Interviewer: A phenylalanine juts from a helix of our target, a DUF177 domain-containing protein from a Poribacteria bacterium.

The target sequence: MRLNSENLRFRLKEIEDNGARDFYFSCRYEDLELFFDDVKFVNPIEVHLRAFRQGEEVYARIEAKFKVIQECRRCLEPFERELTAKFEIQYKPIKEGETVDEFEDEAQGISRYRNEVIDIAEDLRKYIVLEIPLWPLCDENCKGLCPYCGGNRNVVECDCEERERMKSSKFAILAQLLGKQEG

The starting 92-residue minibinder: MISIKTLFKMLEIIMVDVVPKGYKKIRKIIQEAKDIVQDDDISPEEKEEVIEELKEELKEVAKSLDPEKKEKVNKLIDKIFEALKKQVKEEK

Folding the sequences together gives this model.
């Protein structure tokens, strides 16, 4: 995958051995190729990385804050929400001719780097996508659509349910007995 | 031993790069299977059926990949499902 990751890199030597350092990145969703049919990203993506170095290994705690626009699963209206992806990666070097067990690396949260350059773009993309809700709600208490007319109950009031209730109520029975008045 | 939660997370990660256009559908299928496998009220036999159905679905999706990526993805899928089946069998 060819990501535009020029601004999502740091060198191992930027962190003292046995030391820690904070990195702050800002990128665009286009840089991470975040193009999906049902989710629209809003720039920018703000990233905070706290790195802990031990030798050639870097343990990174990463927090990405970003906004998306999705359709509410109940009322179908587009809405914007802020999301935070928090994840941890252990960055380890890989040398020429060395083979790695990709299954074990994935299971342990290990990513490999070359030439003393740690590039976080691929990990960032993956964990951002994992944070996107599958069943988005604009509000936890969203009222949804009327099953009879399809109106959005959060912004309009319809009487479809009331009319159905009145058909089975004592008032409906009484009104039927008095139907001579209405015709 | 790698946890069931970690194994399903690995599946989601692998599939992010496989099917960008169909990713929402694939994530939903993976989540539904995860919920079933993690439900203590569901029998090990039913869990094994869900695991096998998920494996078949993901391998079918992977058929559309470039030959280079297809081999790598299939190897990872096989290893993950082998581990999932082991965990479900140990519940018996």
């Amino acid at each position: 995958m060819r990501l535009n990751s020029e601004n999502l890199r740091f060198r191992l030597k930027e962190i003292e051995d046995n030391g820690a350092r904070d990195f702050y990145f800002s990128c665009r969703y286009e840089d991470l190729e975040l193009f999906f049919d049902d989710v629209k990203f809003v720039n920018p993506i703000e990233v905070h990385l706290r790195a802990f170095r031990q030798g050639e290994e870097v343990y990174a705690r990463i927090e990405a804050k970003f906004k998306v626009i999705q359709e509410c699963r109940r009322c179908l209206e587009p809405f914007e929400r802020e999301l935070t992806a928090k994840f941890e990666i252990q960055y380890k070097p890989i040398k020429e001719g060395e083979t790695v067990d990709e299954f074990e690396d994935e299971a342990q949260g290990i990513s490999r780097y070359r030439n003393e350059v740690i590039d976080i773009a691929e990990d960032l993309r993956k964990y951002i996508v994992l944070e996107i809700p599958l069943w988005p709600l604009c509000d936890e208490n969203c009222k949804g659509l009327c099953p009879y007319c399809g109106g959005n109950r959060n912004v309009v009031e319809c009487d479809c349910e009331e009319r159905e209730r009145m058909k089975s109520s004592k008032f409906a029975i009484l009104a039927q007995l008095l139907g001579k008045q209405e015709g | 031993m790698i946890s069931i939660k970690t194994l399903f997370k690995m599946l989601e990660i692998i599939m992010v790069d496989v099917v960008p256009k169909g990713y929402k559908k694939i994530r939903k299928i993976i989540q539904e299977a995860k919920d079933i496998v993690q439900d203590d009220d569901i029998s090990p036999e039913e869990k094994e059926e869900v695991i096998e159905e998920l494996k078949e679905e993901l391998k079918e999706v992977a058929k559309s990949l470039d030959p280079e990526k297809k081999e790598k993805v299939n190897k990872l899928i096989d290893k993950i499902f082998e581990a999932l089946k082991k965990q479900v069998k140990e519940e018996k």

How do they meet?

Designer: That residue, Phe103, touches the binder's Ile2 and helices 1 and 4, while helices 1 and 2 cover the target's stretch from Arg125 to Trp135. Every structure and outcome here comes from computation, not measurement. Each step edits the parent sequence, meaning the best binder so far.

Interviewer: Is weaker binding predicted with isoleucine in place of Asp17, tryptophan in place of Leu76 and glutamate in place of Lys79?

Designer: Yes, far weaker binding is predicted. Salt bridges to the target's Arg125 and Asp101 disappear, and the binder sits differently, with positions 76 and 79 leaving target Phe103.

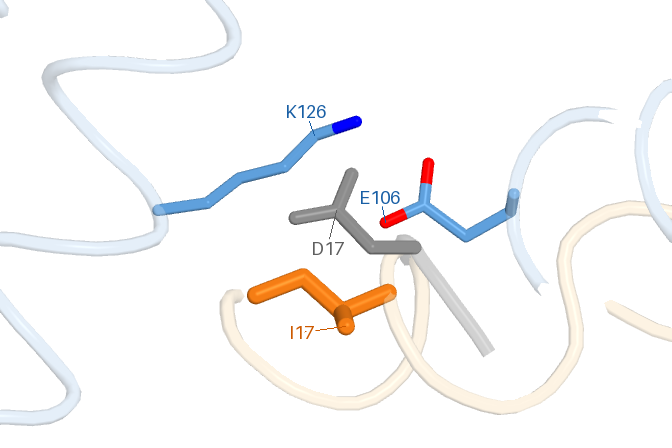
Isoleucine (orange) in place of Asp17 (gray), with target Glu106 and Lys126 (blue) and the old binder laid onto the new pose. In every panel, a dashed line is a polar contact in that particular model; a bond that most other predictions lack is treated as absent in the text.

Interviewer: With arginine in place of Lys24 and methionine in place of Leu76, should we expect improvement?

Designer: Yes, improvement is expected, and both edits are kept. On helix 2, Arg24 preserves the salt bridge to target Asp38 and also reaches Val39, Leu134 and the Pro133 backbone. Met76 touches the same residues as leucine, so arginine's reach may be what helps, though neither edit is isolated.

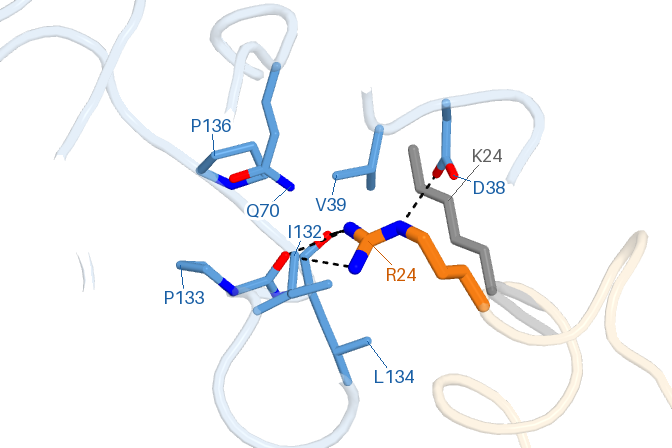
Arginine in place of Lys24, with target Asp38, Val39, Pro133 and Leu134.

Interviewer: Would arginine in place of Thr6, lysine in place of Ile13 and glutamate in place of Pro20 be a gain or a loss?

Designer: A predicted gain, and all three carry forward. On helix 1, Arg6 hydrogen-bonds to the target backbone at Glu106 and Ala107, where threonine only grazes Ala107. Lys13 adds a salt bridge to target Glu106 and a hydrogen bond to Tyr127, suggesting this patch suits long, positive side chains. Loop position 20 stays peripheral.

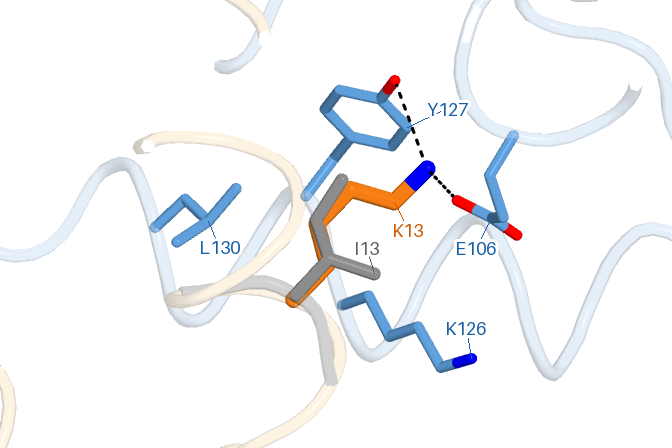
Lysine in place of Ile13, with target Glu106, Lys126, Tyr127 and Leu130.

Interviewer: Where does a variant stand with methionine in place of Ile2, tyrosine in place of Leu7 and arginine in place of Met10?

Designer: Far behind the parent sequence in the predictions, with no reliable placement on the target. All three original side chains lie against target Phe103, so added bulk and charge plausibly disrupt a hydrophobic cluster.

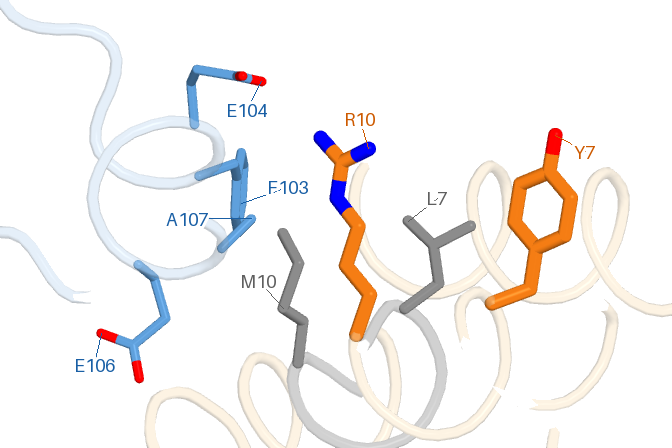
Arginine in place of Met10 and tyrosine in place of Leu7, with target Phe103, Glu106 and Ala107.

Interviewer: Is tyrosine in place of Met10, with valine in place of Arg24 and tyrosine in place of Lys28, an improvement or a regression?

Designer: A large predicted regression. Position 10 loses target Ala107, and position 28 loses Leu134. Short, neutral valine also gives up arginine's salt bridge to target Asp38 and its bonds to the Pro133 and Leu134 backbone.

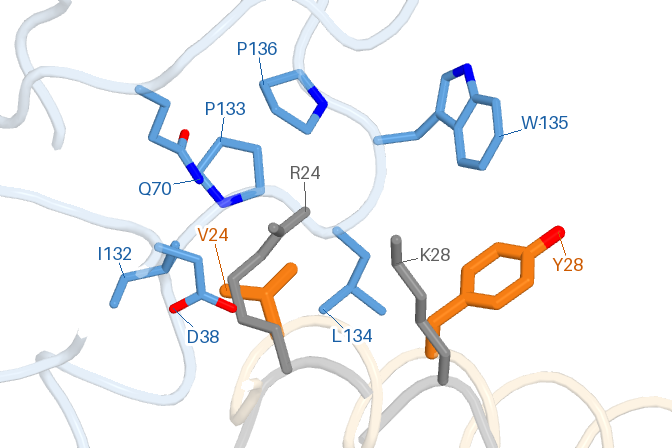
Valine in place of Arg24 and tyrosine in place of Lys28, with target Asp38, Leu134 and Trp135.

Interviewer: Is poorer binding to be expected with glutamine in place of Glu12 and glutamate in place of Asp17?

Designer: Yes, poorer binding is expected. Position 12 still rests on target Leu130. Glu17 keeps the salt bridge to target Lys126 but loses Arg125 and approaches Glu122, which may repel it.

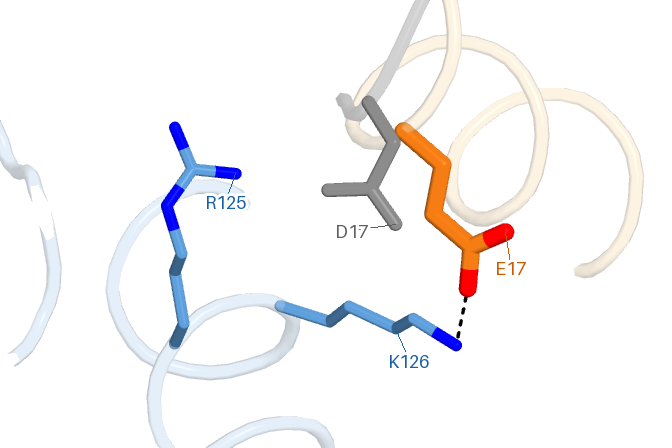
Glutamate in place of Asp17, with target Arg125 and Lys126.

Interviewer: If we introduce proline in place of Met10, histidine in place of Asp17 and tyrosine in place of Lys79, should the binder improve?

Designer: No, expect a steep decline. No dependable complex emerges to explain it, but proline probably distorts helix 1, and histidine lacks the negative charge that pairs with target Arg125 and Lys126.

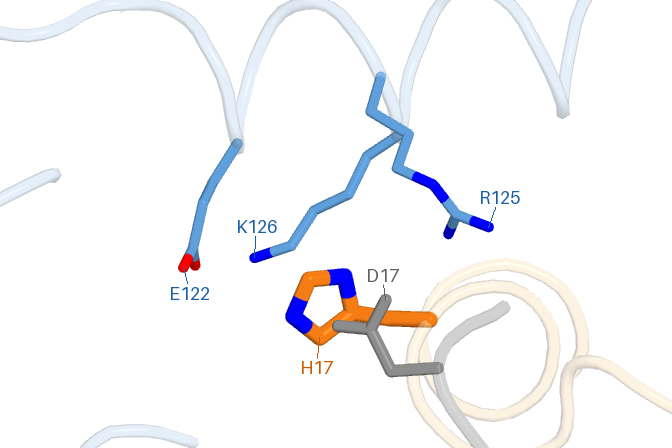
Histidine in place of Asp17, with target Glu122, Arg125 and Lys126.

Interviewer: Gain or loss for tryptophan in place of Lys9 and tyrosine in place of Met10?

Designer: A large computed loss. Trp9 keeps lysine's target neighbours, Tyr127 and Leu130. Tyr10 bonds to the target's Ala107 backbone but leaves Phe103, and binder Arg6 loses its backbone bonds. The ring may fit poorly where flexible methionine settles.

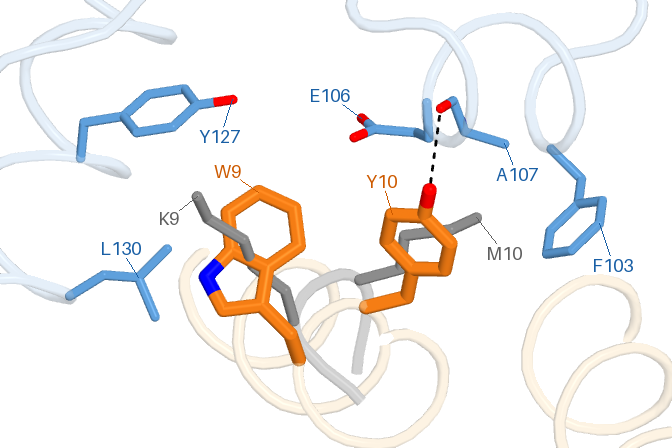
Tyrosine in place of Met10 and tryptophan in place of Lys9, with target Phe103, Ala107, Tyr127 and Leu130.

Interviewer: Where do we stand with leucine in place of Lys9, glutamate in place of Asp17 and methionine in place of Tyr23?

Designer: Ahead, as modelled, so this becomes the parent sequence. Leu9 hardly meets the target, Glu17 pairs only with target Lys126, and Met23 retains tyrosine's contacts with Phe36 and Val129. Binder Val16 and Arg27 gain contacts while Lys13 and Arg24 lose some, leaving the cause unclear. Evidently Glu17 is tolerable in this company.

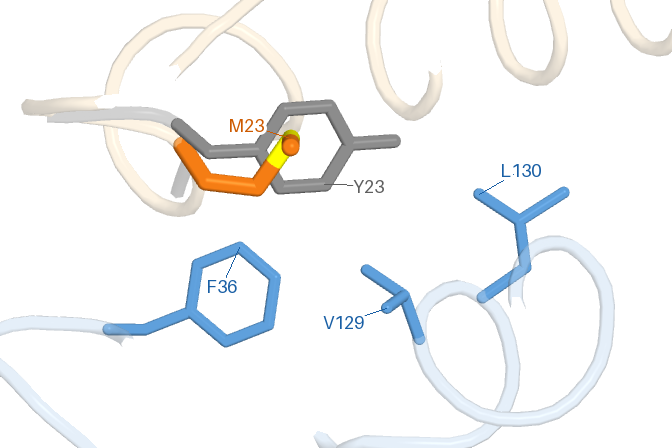
Methionine in place of Tyr23, with target Phe36, Val129 and Leu130.

Interviewer: Are glutamine in place of Glu12 and lysine in place of Arg24 an improvement or a regression?

Designer: Neither; predicted binding is on par, and the parent sequence stays. Gln12 still touches target Leu130. Lys24 keeps target Asp38 but loses Leu134, so arginine's extra reach seems dispensable here.

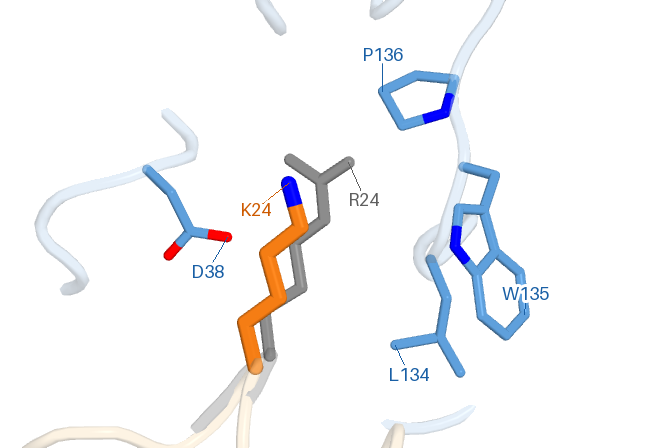
Lysine in place of Arg24, with target Asp38 and Leu134.

Interviewer: Is weaker binding expected with leucine in place of Arg6, asparagine in place of Met10 and phenylalanine in place of Arg27?

Designer: Yes, much weaker binding is predicted, with no trustworthy arrangement. In the parent sequence, Arg27 on helix 2 hydrogen-bonds to the target backbone at Val129, Leu130 and Ile132. Neither arginine's replacement has a hydrogen-bonding side chain, and polar asparagine probably suits target Phe103 poorly.

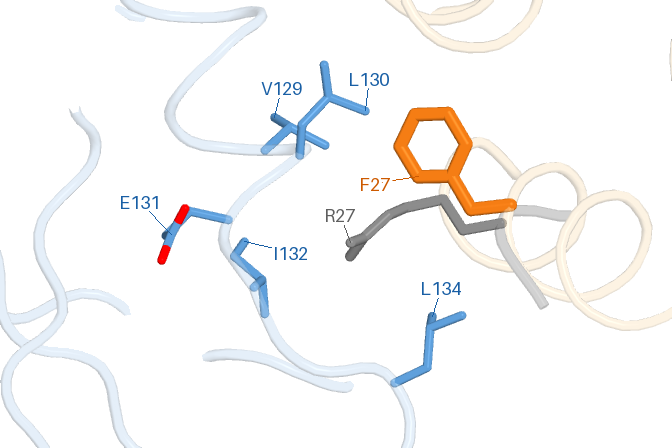
Phenylalanine in place of Arg27, with target Val129, Leu130 and Ile132.

Interviewer: Should we expect improvement from alanine in place of Arg6, phenylalanine in place of Arg27 and threonine in place of Ile80?

Designer: No, expect a sharp decline. Phe27 still lies against target Val129, Leu130 and Leu134, but without arginine's backbone bonds. Ala6 makes no lasting contact and Thr80 only brushes target Phe103, so any of the three could contribute.

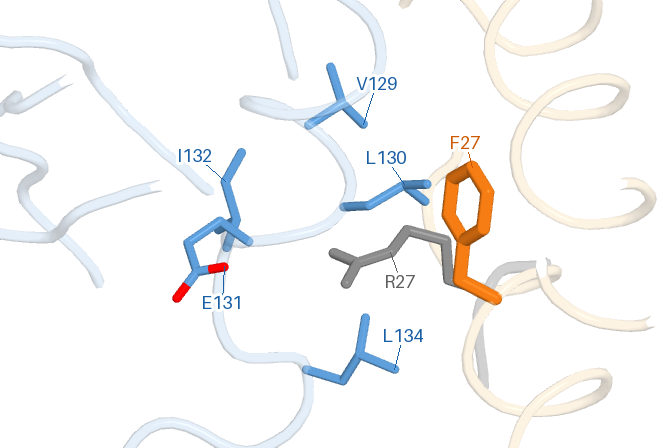
Phenylalanine in place of Arg27, with target Val129, Leu130 and Leu134.

Interviewer: Would glutamine in place of Lys13, tryptophan in place of Glu17 and valine in place of Arg27 bring a gain or a loss?

Designer: A heavy predicted loss. Salt bridges to target Glu106 and Lys126 give way to hydrogen bonds with Tyr127 and Glu122. Val27 touches only target Leu130 and forms no bonds to the backbone.

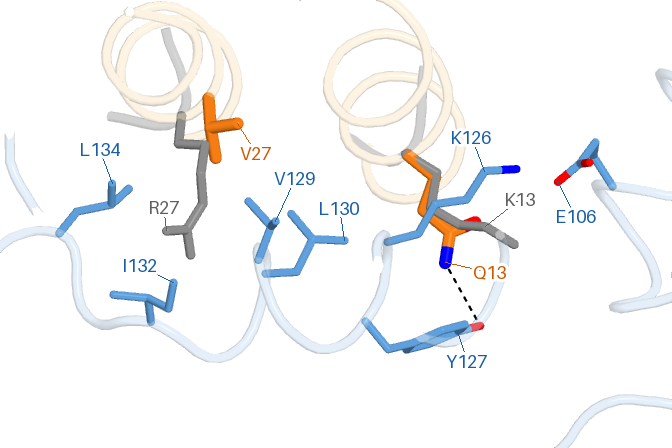
Valine in place of Arg27 and glutamine in place of Lys13, with target Glu106, Tyr127 and Leu130.

Interviewer: Where does the binder land with tyrosine in place of Arg27, leucine in place of Met76 and tryptophan in place of Lys79?

Designer: Far behind the parent sequence, by prediction, and too uncertainly placed to read contacts. Leucine already fits position 76 in the starting design, so suspicion falls on the two aromatics.

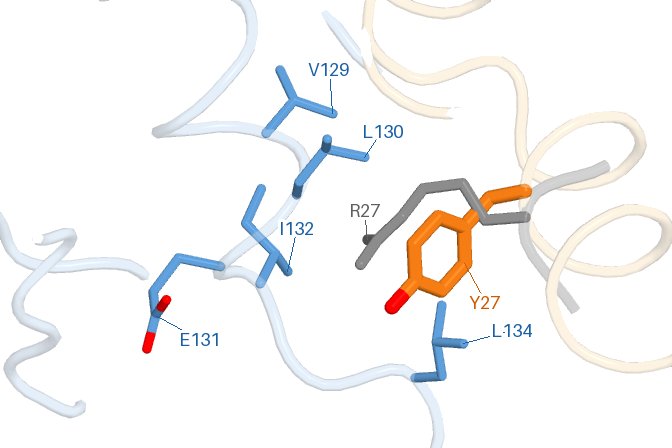
Tyrosine in place of Arg27, laid onto the earlier design's pose, with target Val129, Leu130 and Ile132.

Interviewer: Improvement or regression with valine in place of Arg27 and isoleucine in place of Lys79?

Designer: A large modelled regression. Ile79 maintains contact with target Phe103, but Val27 scarcely reaches the target. The binder shifts, and Met23 leaves target Phe36 and Val129. Losing arginine's backbone bonds is the likeliest cause, consistent with every replacement at position 27.

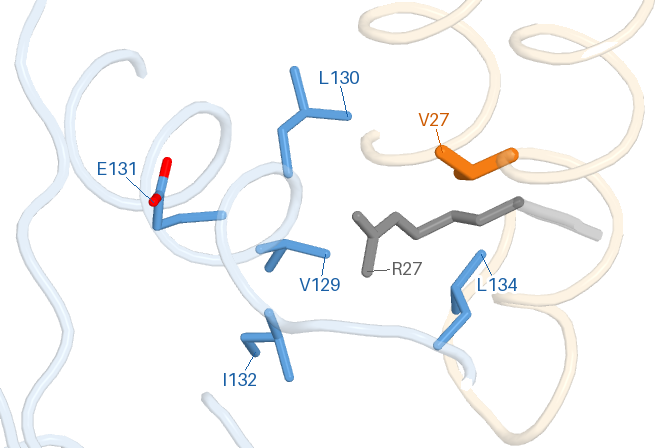
Valine in place of Arg27, with target Val129, Leu130, Ile132 and Leu134.

Interviewer: Which design comes out best overall?

Designer: The one carrying Arg6, Leu9, Lys13, Glu17, Glu20, Met23, Arg24 and Met76. Its interface is confidently modelled, and its predicted binding is far better than the starting design's.

Its sequence: MISIKRLFLMLEKIMVEVVEKGMRKIRKIIQEAKDIVQDDDISPEEKEEVIEELKEELKEVAKSLDPEKKEKVNKMIDKIFEALKKQVKEEK

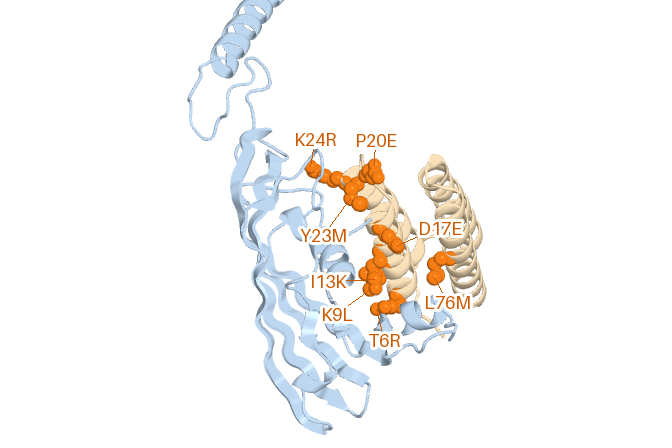
The whole final complex, target pale blue and binder pale orange, with side chains that differ from the start as orange spheres.

Interviewer: What does this target want from a binder?

Designer: The predictions favor hydrophobic side chains around target Phe103, supplied by binder Ile2, Met10, Met76 and Ile80, and against target Val129, supplied by Val16 and Met23. They favor arginines at binder positions 6 and 27 to hydrogen-bond with the target backbone. They also favor complementary charges: Lys13 facing target Glu106, an acid at 17 facing Lys126, and arginine or lysine at 24 near Asp38.

They disfavor aromatics or valine at binder position 27, and tyrosine, proline, asparagine or arginine at 10. Because the edits come in groups, each of these preferences remains an inference.